Designing a nanobody against an LXG domain-containing protein

A helical surface that mixes hydrophobic side chains with acidic ones poses a chemical problem: a binder must cover the greasy parts while leaving each carboxylate either water or a polar partner. The site considered here, on an LXG domain-containing protein from Secundilactobacillus, was such a surface, and the binder was a nanobody of 112 residues. All structures and outcomes below were computed predictions, plausible but never verified by measurement.

The target sequence: MKPNNMASYLPVLTQIIENTDKTGGEMNADFEQLRQAIDQDQVAGLGTETLTTIKATFQKGTDTYTQNLNQLQQASVPVRILGKHKQLVSAYRNYAEACQAMVNAIDPEQQTVDVEAFDTSEHEQENMMEKVTNAAQRIMATVM

The starting nanobody: EVQLVESGGGLVQAGGSLRLSCVASGITDDDDLMAWYRQPPGNERDWVATILARFIFYADSVKGRFTVSRDNAKNTLYLQMNSLEPEDTATYYCWDFNHDIWGQGTLVTVSS

Predicted structure:
Amino acid sequence: MKPNNMASYLPVLTQIIENTDKTGGEMNADFEQLRQAIDQDQVAGLGTETLTTIKATFQKGTDTYTQNLNQLQQASVPVRILGKHKQLVSAYRNYAEACQAMVNAIDPEQQTVDVEAFDTSEHEQENMMEKVTNAAQRIMATVM
Amino acid sequence: EVQLVESGGGLVQAGGSLRLSCVASGITDDDDLMAWYRQPPGNERDWVATILARFIFYADSVKGRFTVSRDNAKNTLYLQMNSLEPEDTATYYCWDFNHDIWGQGTLVTVSS
């Protein structure tokens, strides 16, 4: 057993990280379908109904990430990791914003994707998830 | 009841490699957080690595040399240890957060 004054914080971090991973996995198939269509210049070929479904899937995932951010902001944070937690919150906020930017790049009505915005948002998601992971690593190194 | 059984320890020369296994039994669901710890002779138990979902976190002293992986079909957590140093000599333990249980440990001895 690893008892410490962080017993209430570790479950919160665990739930957020696990939920983030699950949510990303649930969007994977739709992301790969859209990414392939973008790369082949065949976005219009997916059609309005498919693009609407993909956009809705990404919006649902983004809403989940925003809920996770709110939970992180409301968490009781031990003093020893307060600074590390703030870094986690900042990185997570940027991650959620990048996810929203990707959703906003999809226009089902016009059957288009703003490819520059989509690519930028994908890159930012990767960068910010790396920062989320690094912040979580620093917290884990302290609480574990 | 949940049980963890470590194996794969042994004697190895510095620079060598070993792979440790932690077989979990009695676990029926997604186990969110598992970790490897080690206890060097005469010292306190030190954190080595944690797996949380698909994310893996390492102590600075082992980063780049140790790799954690999981085989869900076998309910087994692995610790691949490369470039072993005498300072890695310890009894290695697997820990499950949700059930707060430890395995019996497996001894790793790294000779100069």
């Amino acid at each position: 057993m690893k008892p410490n004054n962080m017993a209430s914080y570790l479950p919160v971090l665990t739930q957020i990280i696990e939920n983030t991973d699950k949510t990303g996995g649930e969007m994977n198939a739709d992301f790969e379908q859209l990414r392939q269509a973008i790369d082949q210049d065949q976005v219009a070929g997916l059609g309005t109904e498919t693009l609407t479904t993909i956009k809705a899937t990404f919006q649902k995932g983004t809403d989940t990430y925003t809920q996770n951010l709110n939970q992180l902001q409301q968490a009781s944070v031990p003093v020893r990791i307060l600074g590390k937690h703030k870094q986690l919150v900042s990185a997570y906020r940027n991650y959620a914003e990048a996810c929203q930017a990707m959703v906003n790049a999809i226009d089902p009505e016009q059957q288009t994707v703003d490819v520059e915005a989509f690519d930028t948002s994908e890159h930012e998601q990767e960068n910010m998830m790396e920062k989320v992971t690094n912040a979580a690593q620093r917290i884990m190194a302290t609480v574990m | 009841e949940v049980q963890l059984v470590e194996s794969g320890g042994g004697l190895v020369q510095a620079g060598g490699s070993l792979r440790l296994s932690c077989v979990a039994s009695g676990i029926t669901d997604d186990d969110d957080l598992m970790a490897w710890y080690r206890q060097p002779p005469g010292n306190e138990r030190d954190w080595v690595a944690t797996i949380l979902a698909r994310f893996i976190f390492y102590a600075d002293s082992v980063k780049g040399r140790f790799t954690v992986s999981r085989d869900n079909a076998k309910n087994t957590l692995y610790l691949q240890m490369n470039s072993l140093e005498p300072e890695d000599t310890a009894t290695y333990y697997c820990w499950d957060f949700n059930h707060d249980i430890w395995g019996q440990g497996t001894l790793v001895t790294v000779s100069s």

Numbering ran sequentially along each chain, not by an antibody scheme. In the starting model, the nanobody's CDR2 loop lay against target Thr14, Ile17 and Asp21 on one side and the stretch from Met129 to Met140 on the other. CDR1 reached target Leu10 and Glu18, CDR3 touched Met1, Leu10, Pro11 and Met144, and framework residues covered Met140, Ala141 and Met144. Each round made replacements in the working design, meaning the best nanobody so far, and was judged against it.

In round 1, the p.Ala53Val/p.Arg54Phe/p.Asp100Asn variant's predicted binding underperformed that of the working design. Binder Arg54 had formed a salt bridge with target Asp21, whereas phenylalanine lay against that residue with no charge to offer. Binder position 53 moved from target Asp21 to Glu18, position 100 lost its hydrogen bond to the backbone of target Met1, and the nanobody shifted. The lost charge pair was a plausible cause, although the three replacements could not be separated.

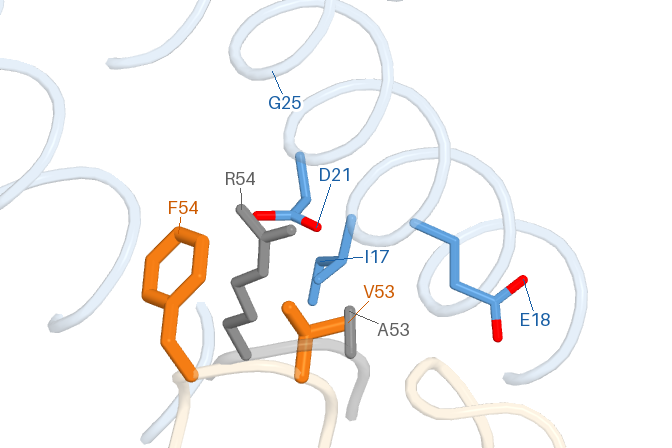
The p.Arg54Phe and p.Ala53Val replacements near target Ile17, Glu18 and Asp21, with old side chains in gray, new ones in orange and target residues in blue. Here and below, any dashes link polar atoms that lie close in one sampled model; a bond that most other predictions lack is treated as absent in the text.

In round 2, p.Phe97Trp was predicted to leave the nanobody about as potent a binder as the working design, and it was not kept. Tryptophan covered target Leu10 and Pro11, as phenylalanine had, and also reached Lys2. Elsewhere, binder Asp32 no longer sat close to the like charge of target Glu18, but binder Tyr37 lost its hydrogen bond to the backbone of target Met144. The gains and losses may have cancelled.

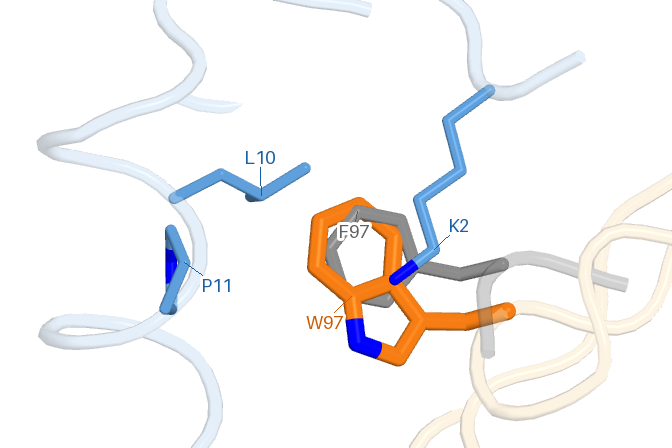
The p.Phe97Trp replacement beside target Lys2, Leu10 and Pro11.

Round 3 brought p.Ala53Arg/p.Tyr58Gln/p.Asp100Trp: modelled binding deteriorated. Binder position 53 again traded target Asp21 for Glu18, while Gln58 kept the main-chain hydrogen bond to target Gln137. Position 100 left target Met1 for Met144 as the nanobody resettled. New contacts appeared, including binder Trp102 against Met144, but binder Tyr37 lost its hydrogen bond to that methionine and Trp47 lost its packing there. The new arrangement apparently did not repay what it displaced.

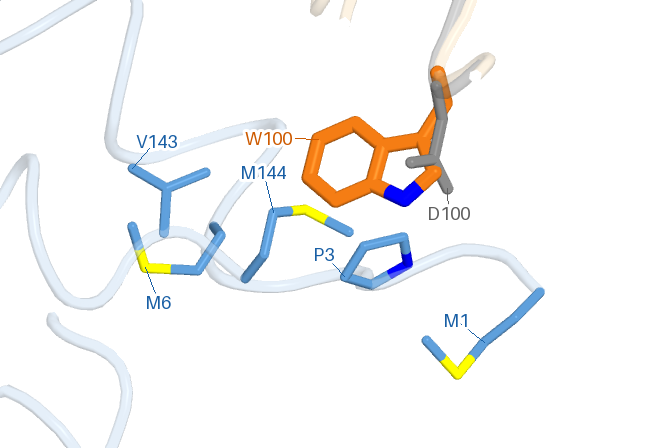
The p.Asp100Trp replacement with target Met1, Val143 and Met144, the old binder superimposed on the new pose.

In round 4, the p.Phe57Asn variant's predicted binding fell far short of the working design's. Binder Phe57 had rested on target Ala136, Gln137 and Met140, and with asparagine there the nanobody could not be placed reliably. This single replacement marked position 57 as important, probably because a small polar amide could not cover the nonpolar surface that the ring had buried.

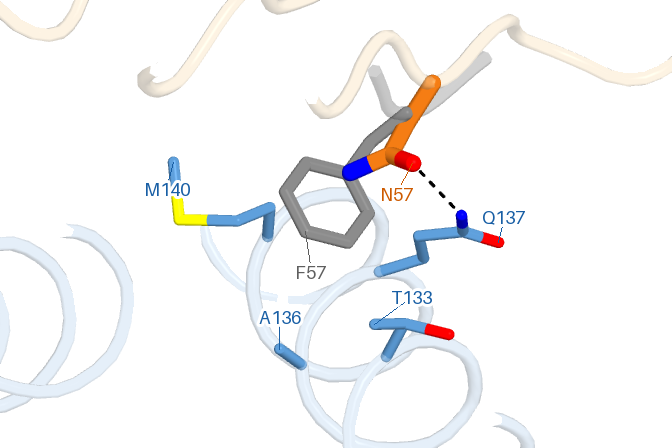
The p.Phe57Asn replacement with target Thr133, Ala136, Gln137 and Met140.

In round 5, p.Leu52Ala/p.Tyr58Gly/p.Phe97Asn rendered the nanobody a far less potent binder in the model, with no dependable orientation on the target. Previously, binder Leu52 had touched target Thr14 and Ile17, Tyr58 had bonded through its backbone to target Gln137, and Phe97 had covered target Leu10 and Pro11. Stripping away so much hydrophobic surface, and perhaps loosening the backbone with glycine, was the likely cost, but no one replacement could be blamed.

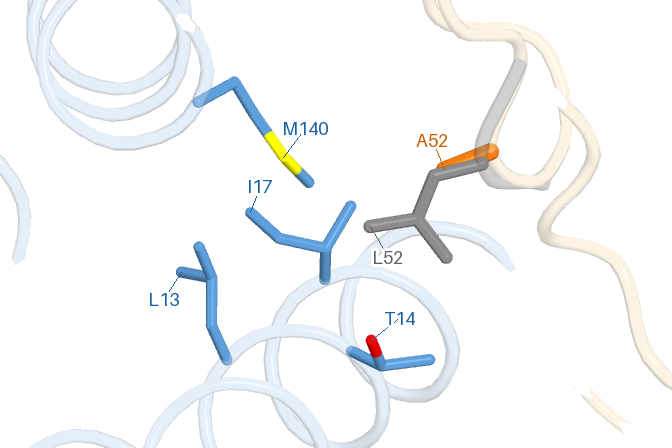
The p.Leu52Ala replacement, overlaid on the earlier pose, near target Thr14, Ile17 and Met140.

Round 6 brought p.Arg54Lys/p.Phe55Tyr/p.Phe57His: computed binding deteriorated sharply, and no trustworthy complex emerged. Each replacement looked conservative, yet together they altered the salt bridge to target Asp21, the ring lying on target Ile17, Asp21 and Met129, and the ring over target Met140. Making both rings more polar may have been costly, which for binder position 57 agreed with round 4.

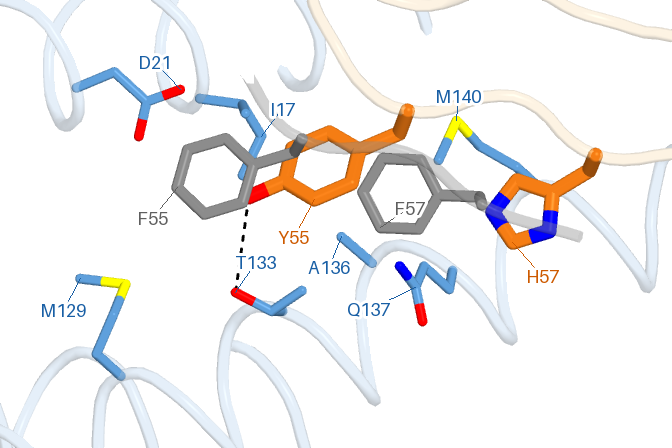
The p.Phe55Tyr and p.Phe57His replacements among target Ile17, Asp21, Met129, Ala136, Gln137 and Met140.

In round 7, the p.Leu52Val variant's predicted binding far outperformed that of the working design. Valine kept leucine's contacts with target Thr14 and Ile17 and added Glu18. Its neighbours gained too, as binder Thr50 met target Met140 and binder Phe57 met target Ile17. The shorter, beta-branched side chain probably let the whole loop sit closer, showing how a smaller residue could enlarge an interface. This variant became the working design.

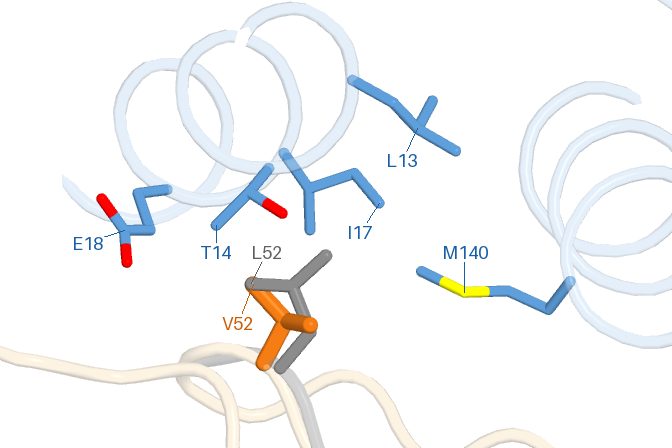
The p.Leu52Val replacement with target Thr14, Ile17, Glu18 and Met140.

In round 8, p.Asp32Ala/p.Arg54Tyr/p.Tyr58Gln was predicted to make the nanobody less potent at binding. Binder position 32 only grazed target Glu18 before and after, and position 58 kept its backbone bond to target Gln137. The clearest difference was at binder position 54, where tyrosine touched target Asp21 without a salt bridge. As in round 1, an aromatic ring seemed a poor substitute for the positive charge.

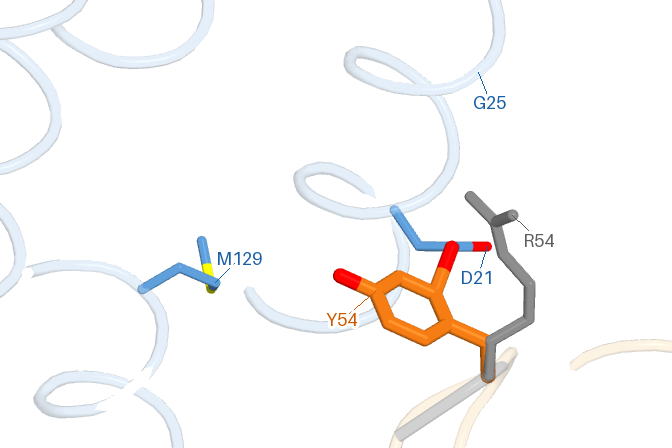
The p.Arg54Tyr replacement near target Asp21, Gly25 and Met129.

Round 9 brought p.Asp31Thr/p.Phe97His: modelled binding held roughly steady. Binder Asp31 had lacked a stable partner, whereas threonine formed a hydrogen bond with target Glu18. Histidine took over the phenylalanine's packing against target Leu10 and Pro11. The new bond brought no evident net gain, perhaps because it merely replaced bonds to water, and the working design stayed as it was.

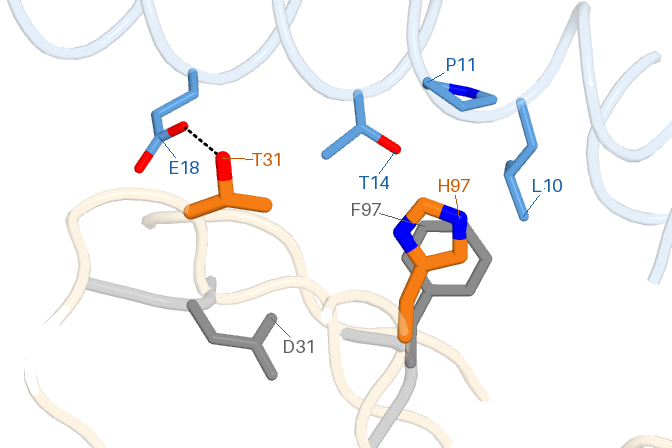
The p.Phe97His and p.Asp31Thr replacements with target Leu10, Pro11, Thr14 and Glu18.

In round 10, the p.Phe97His variant's predicted binding paralleled that of the working design, and it was not adopted. Either ring lay against target Leu10 and Pro11. Taken with round 2, this suggested that binder position 97 discriminated little among the aromatic side chains tried.

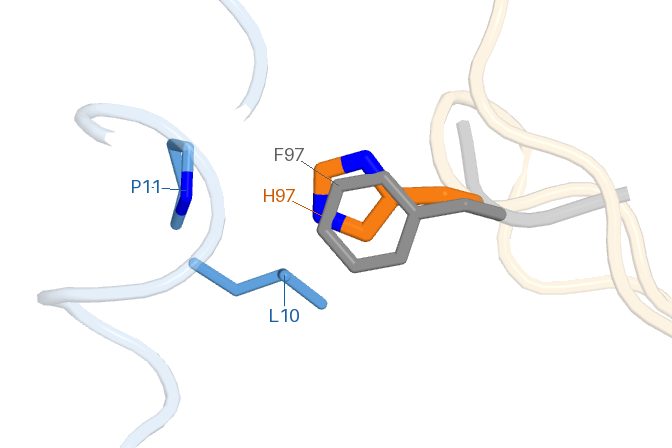
The p.Phe97His replacement beside target Leu10 and Pro11.

In round 11, p.Asp31Thr/p.Asp32Gly/p.Phe97His rendered the nanobody a more potent binder in the model, and all three replacements were carried forward. Where binder Asp32 had only brushed target Glu18, Gly32 bonded to it through the backbone. Binder Thr31 lightly touched the same glutamate, and His97 kept target Pro11 but not Leu10. Only the glycine distinguished this variant from that of round 9, so in this background it accounted for the gain. It probably helped by removing a negative charge and letting the main chain approach the carboxylate.

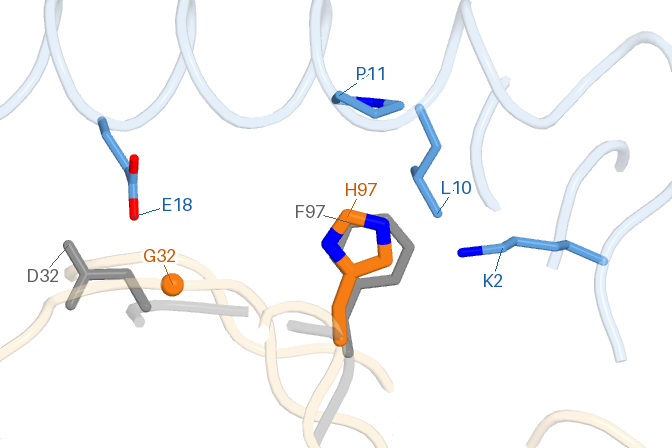
The p.Phe97His and p.Asp32Gly replacements with target Leu10, Pro11 and Glu18.

Round 12 brought p.Gly32Tyr/p.Ala53Pro: computed binding deteriorated. Binder Tyr32 gave up the backbone bond to target Glu18, instead lying across Glu18, Asp21 and Lys22 and hydrogen bonding to Asp21 and the Lys22 backbone. Binder Pro53 scarcely reached Asp21, against which alanine had packed. As the nanobody shifted, its Leu33 moved from target Leu10 to Thr14, Ile17 and Glu18, and its Phe55 came off target Ile17 and Asp21. The tyrosine's new contacts seemingly could not offset the disturbance to CDR2.

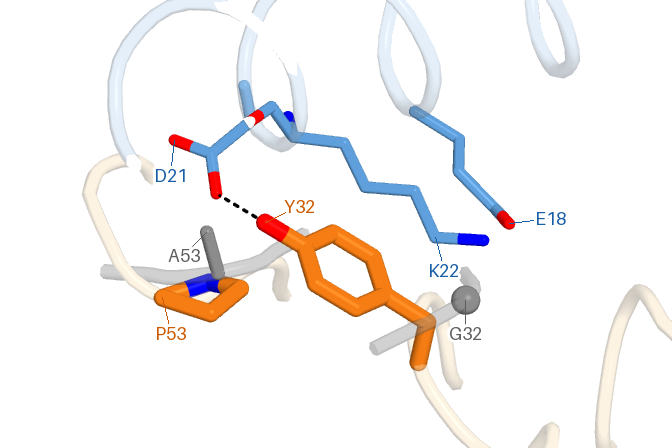
The p.Gly32Tyr and p.Ala53Pro replacements near target Glu18, Asp21 and Lys22, the old binder superimposed on the new pose.

In round 13, the p.Leu33Tyr/p.Phe57Leu variant greatly underperformed the working design in predicted binding, and its position on the target became uncertain. Binder Leu33 had touched target Leu10 and Met140, while Phe57 had spanned target Ile17, Ala136, Gln137 and Met140. Hydrophobicity alone may not have sufficed at position 57, although crowding by the tyrosine at position 33 was also possible.

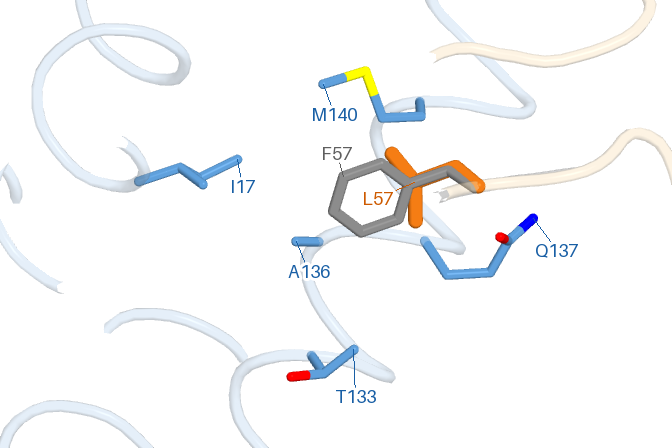
The p.Phe57Leu replacement, overlaid on the earlier pose, with target Ile17, Ala136, Gln137 and Met140.

In round 14, p.Ile56Thr/p.His97Leu was predicted to make the nanobody more potent at binding, and both replacements entered the working design. Binder position 97 moved from target Pro11 to Leu10, setting one leucine against another. That nonpolar match offered a reasonable explanation. Binder position 56 had no lasting target contact in either form, but an indirect effect on its neighbours Phe55 and Phe57 could not be excluded.

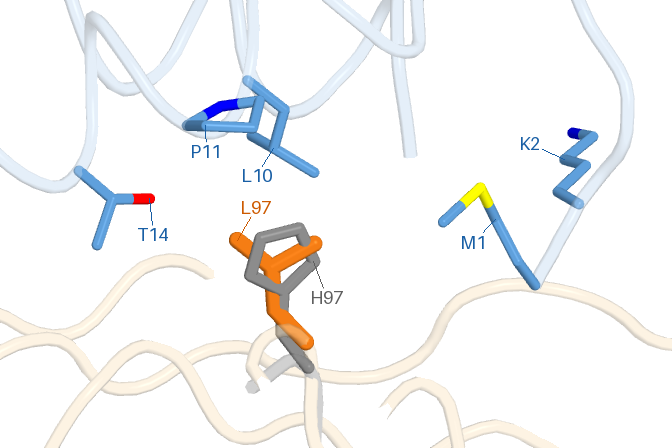
The p.His97Leu replacement near target Leu10, Pro11 and Thr14.

Round 15 brought p.Leu33Ile/p.Asp100Glu: modelled binding deteriorated. Binder Leu33 had by now bridged target Thr14 and Met140, and isoleucine retained only Thr14. Neither acid at binder position 100 engaged the target consistently. The likelier cause was therefore shape at position 33, where branching nearer the backbone seemed to leave the methionine out of reach.

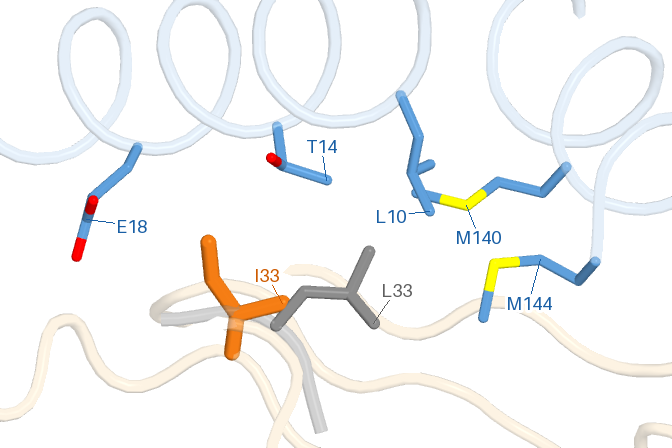
The p.Leu33Ile replacement with target Leu10, Thr14 and Met140.

In round 16, the p.Gly32Tyr/p.Thr50Ile/p.Leu97Met variant's predicted binding fell far below the working design's. Binder Tyr32 lost the backbone bond to target Glu18 and found no stable substitute. Binder position 50 moved from target Met140 to Met144, while Met97 stayed on target Leu10. Although binder Phe57 gained target Thr133, Leu33 came away from target Met140 and Trp95 from target Met144. Both the missing bond and the disrupted methionine packing may have contributed.

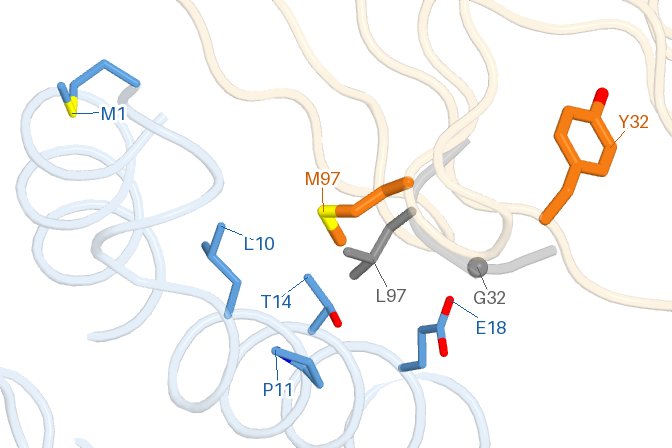
The p.Leu97Met and p.Gly32Tyr replacements with target Leu10, Pro11, Thr14 and Glu18.

In round 17, p.Thr31Leu/p.Tyr58Ile left the nanobody about equally potent in the model, and the pair was not kept. Binder Thr31 had hydrogen bonded to target Glu18 in the working design, whereas leucine only skimmed it, so that bond again appeared to be worth little. Binder Ile58 preserved the bond to target Gln137, as was reasonable for an interaction made by the main chain.

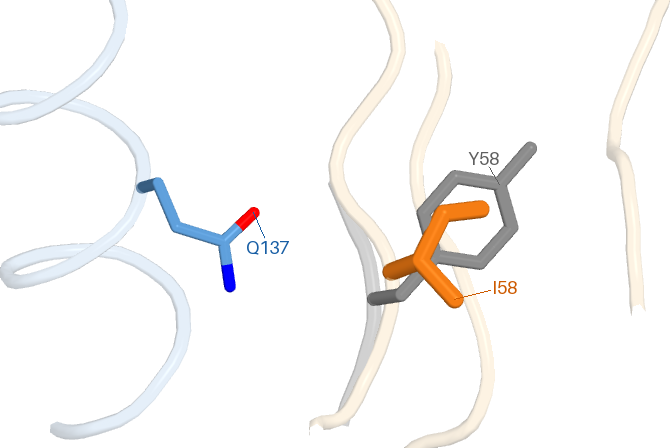
The p.Tyr58Ile replacement beside target Gln137.

Round 18 brought p.Leu97Thr: computed binding deteriorated. Threonine touched target Pro11 instead of Leu10, and the nanobody changed position. Binder Trp47 gained target Gln137, and Phe55 and Phe57 gained target Thr133. However, binder Gly32 lost its bond to target Glu18, Leu33 lost target Met140, and Trp47 lost target Met144. A small polar side chain at position 97 apparently could not hold this edge in place, with consequences across the interface.

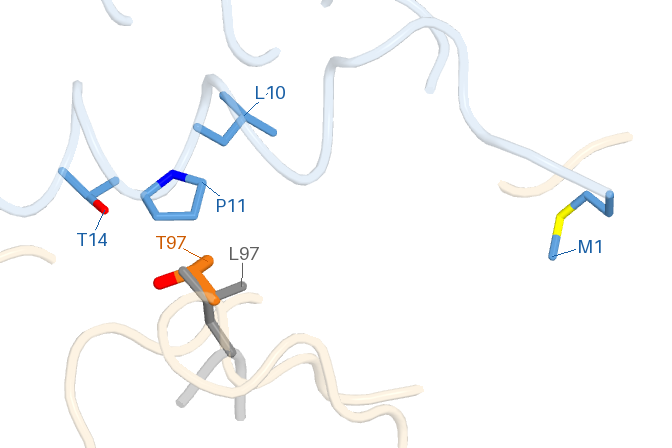
The p.Leu97Thr replacement near target Leu10, Pro11 and Thr14.

The best design overall was the one from round 14, carrying p.Asp31Thr/p.Asp32Gly/p.Leu52Val/p.Ile56Thr/p.Phe97Leu relative to the start. Its interface was modelled with confidence, and it was predicted to bind far better than the starting nanobody.

Its sequence: EVQLVESGGGLVQAGGSLRLSCVASGITDDTGLMAWYRQPPGNERDWVATIVARFTFYADSVKGRFTVSRDNAKNTLYLQMNSLEPEDTATYYCWDLNHDIWGQGTLVTVSS

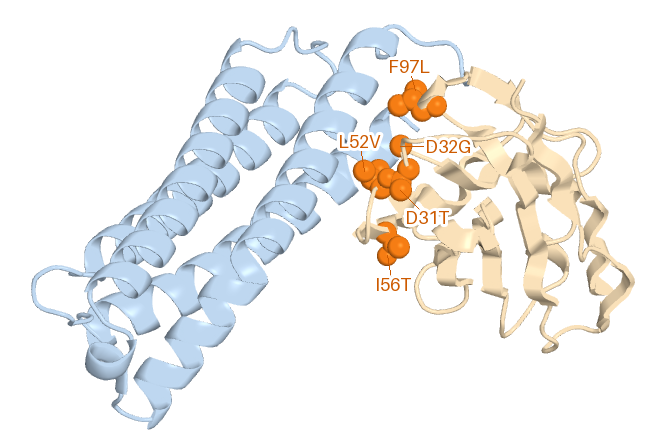
The whole final complex, with the target in pale blue, the binder in pale orange and the side chains that differ from the start as orange spheres.

The predictions favored a closely fitted hydrophobic centre. On the binder, this meant a compact valine at position 52 against target Thr14 and Ile17, and phenylalanine at 57 over target Ile17, Ala136, Gln137 and Met140, both supported by single replacements. Binder Phe55 against target Ile17 and Met129, and binder Leu33 and Thr50 against target Met140, also looked worth keeping, although they were varied only in combination. Binder Tyr37, Trp47 and Trp95 covered target Met144 but were never replaced. At binder position 97, the predictions leaned toward leucine against target Leu10, with aromatic rings tolerated.

At the acidic edge, they favored binder Arg54 paired with target Asp21, and binder Gly32 offering its backbone to target Glu18. Binder positions 31 and 58 seemed more permissive. The predictions argued against a polar side chain at 57 and a small polar one at 97 and, less directly, against losing the charge at 54, placing an acid or a bulky ring at 32, or enlarging Ala53. Added contacts were generally not favored when they came at the price of moving the nanobody off its existing packing.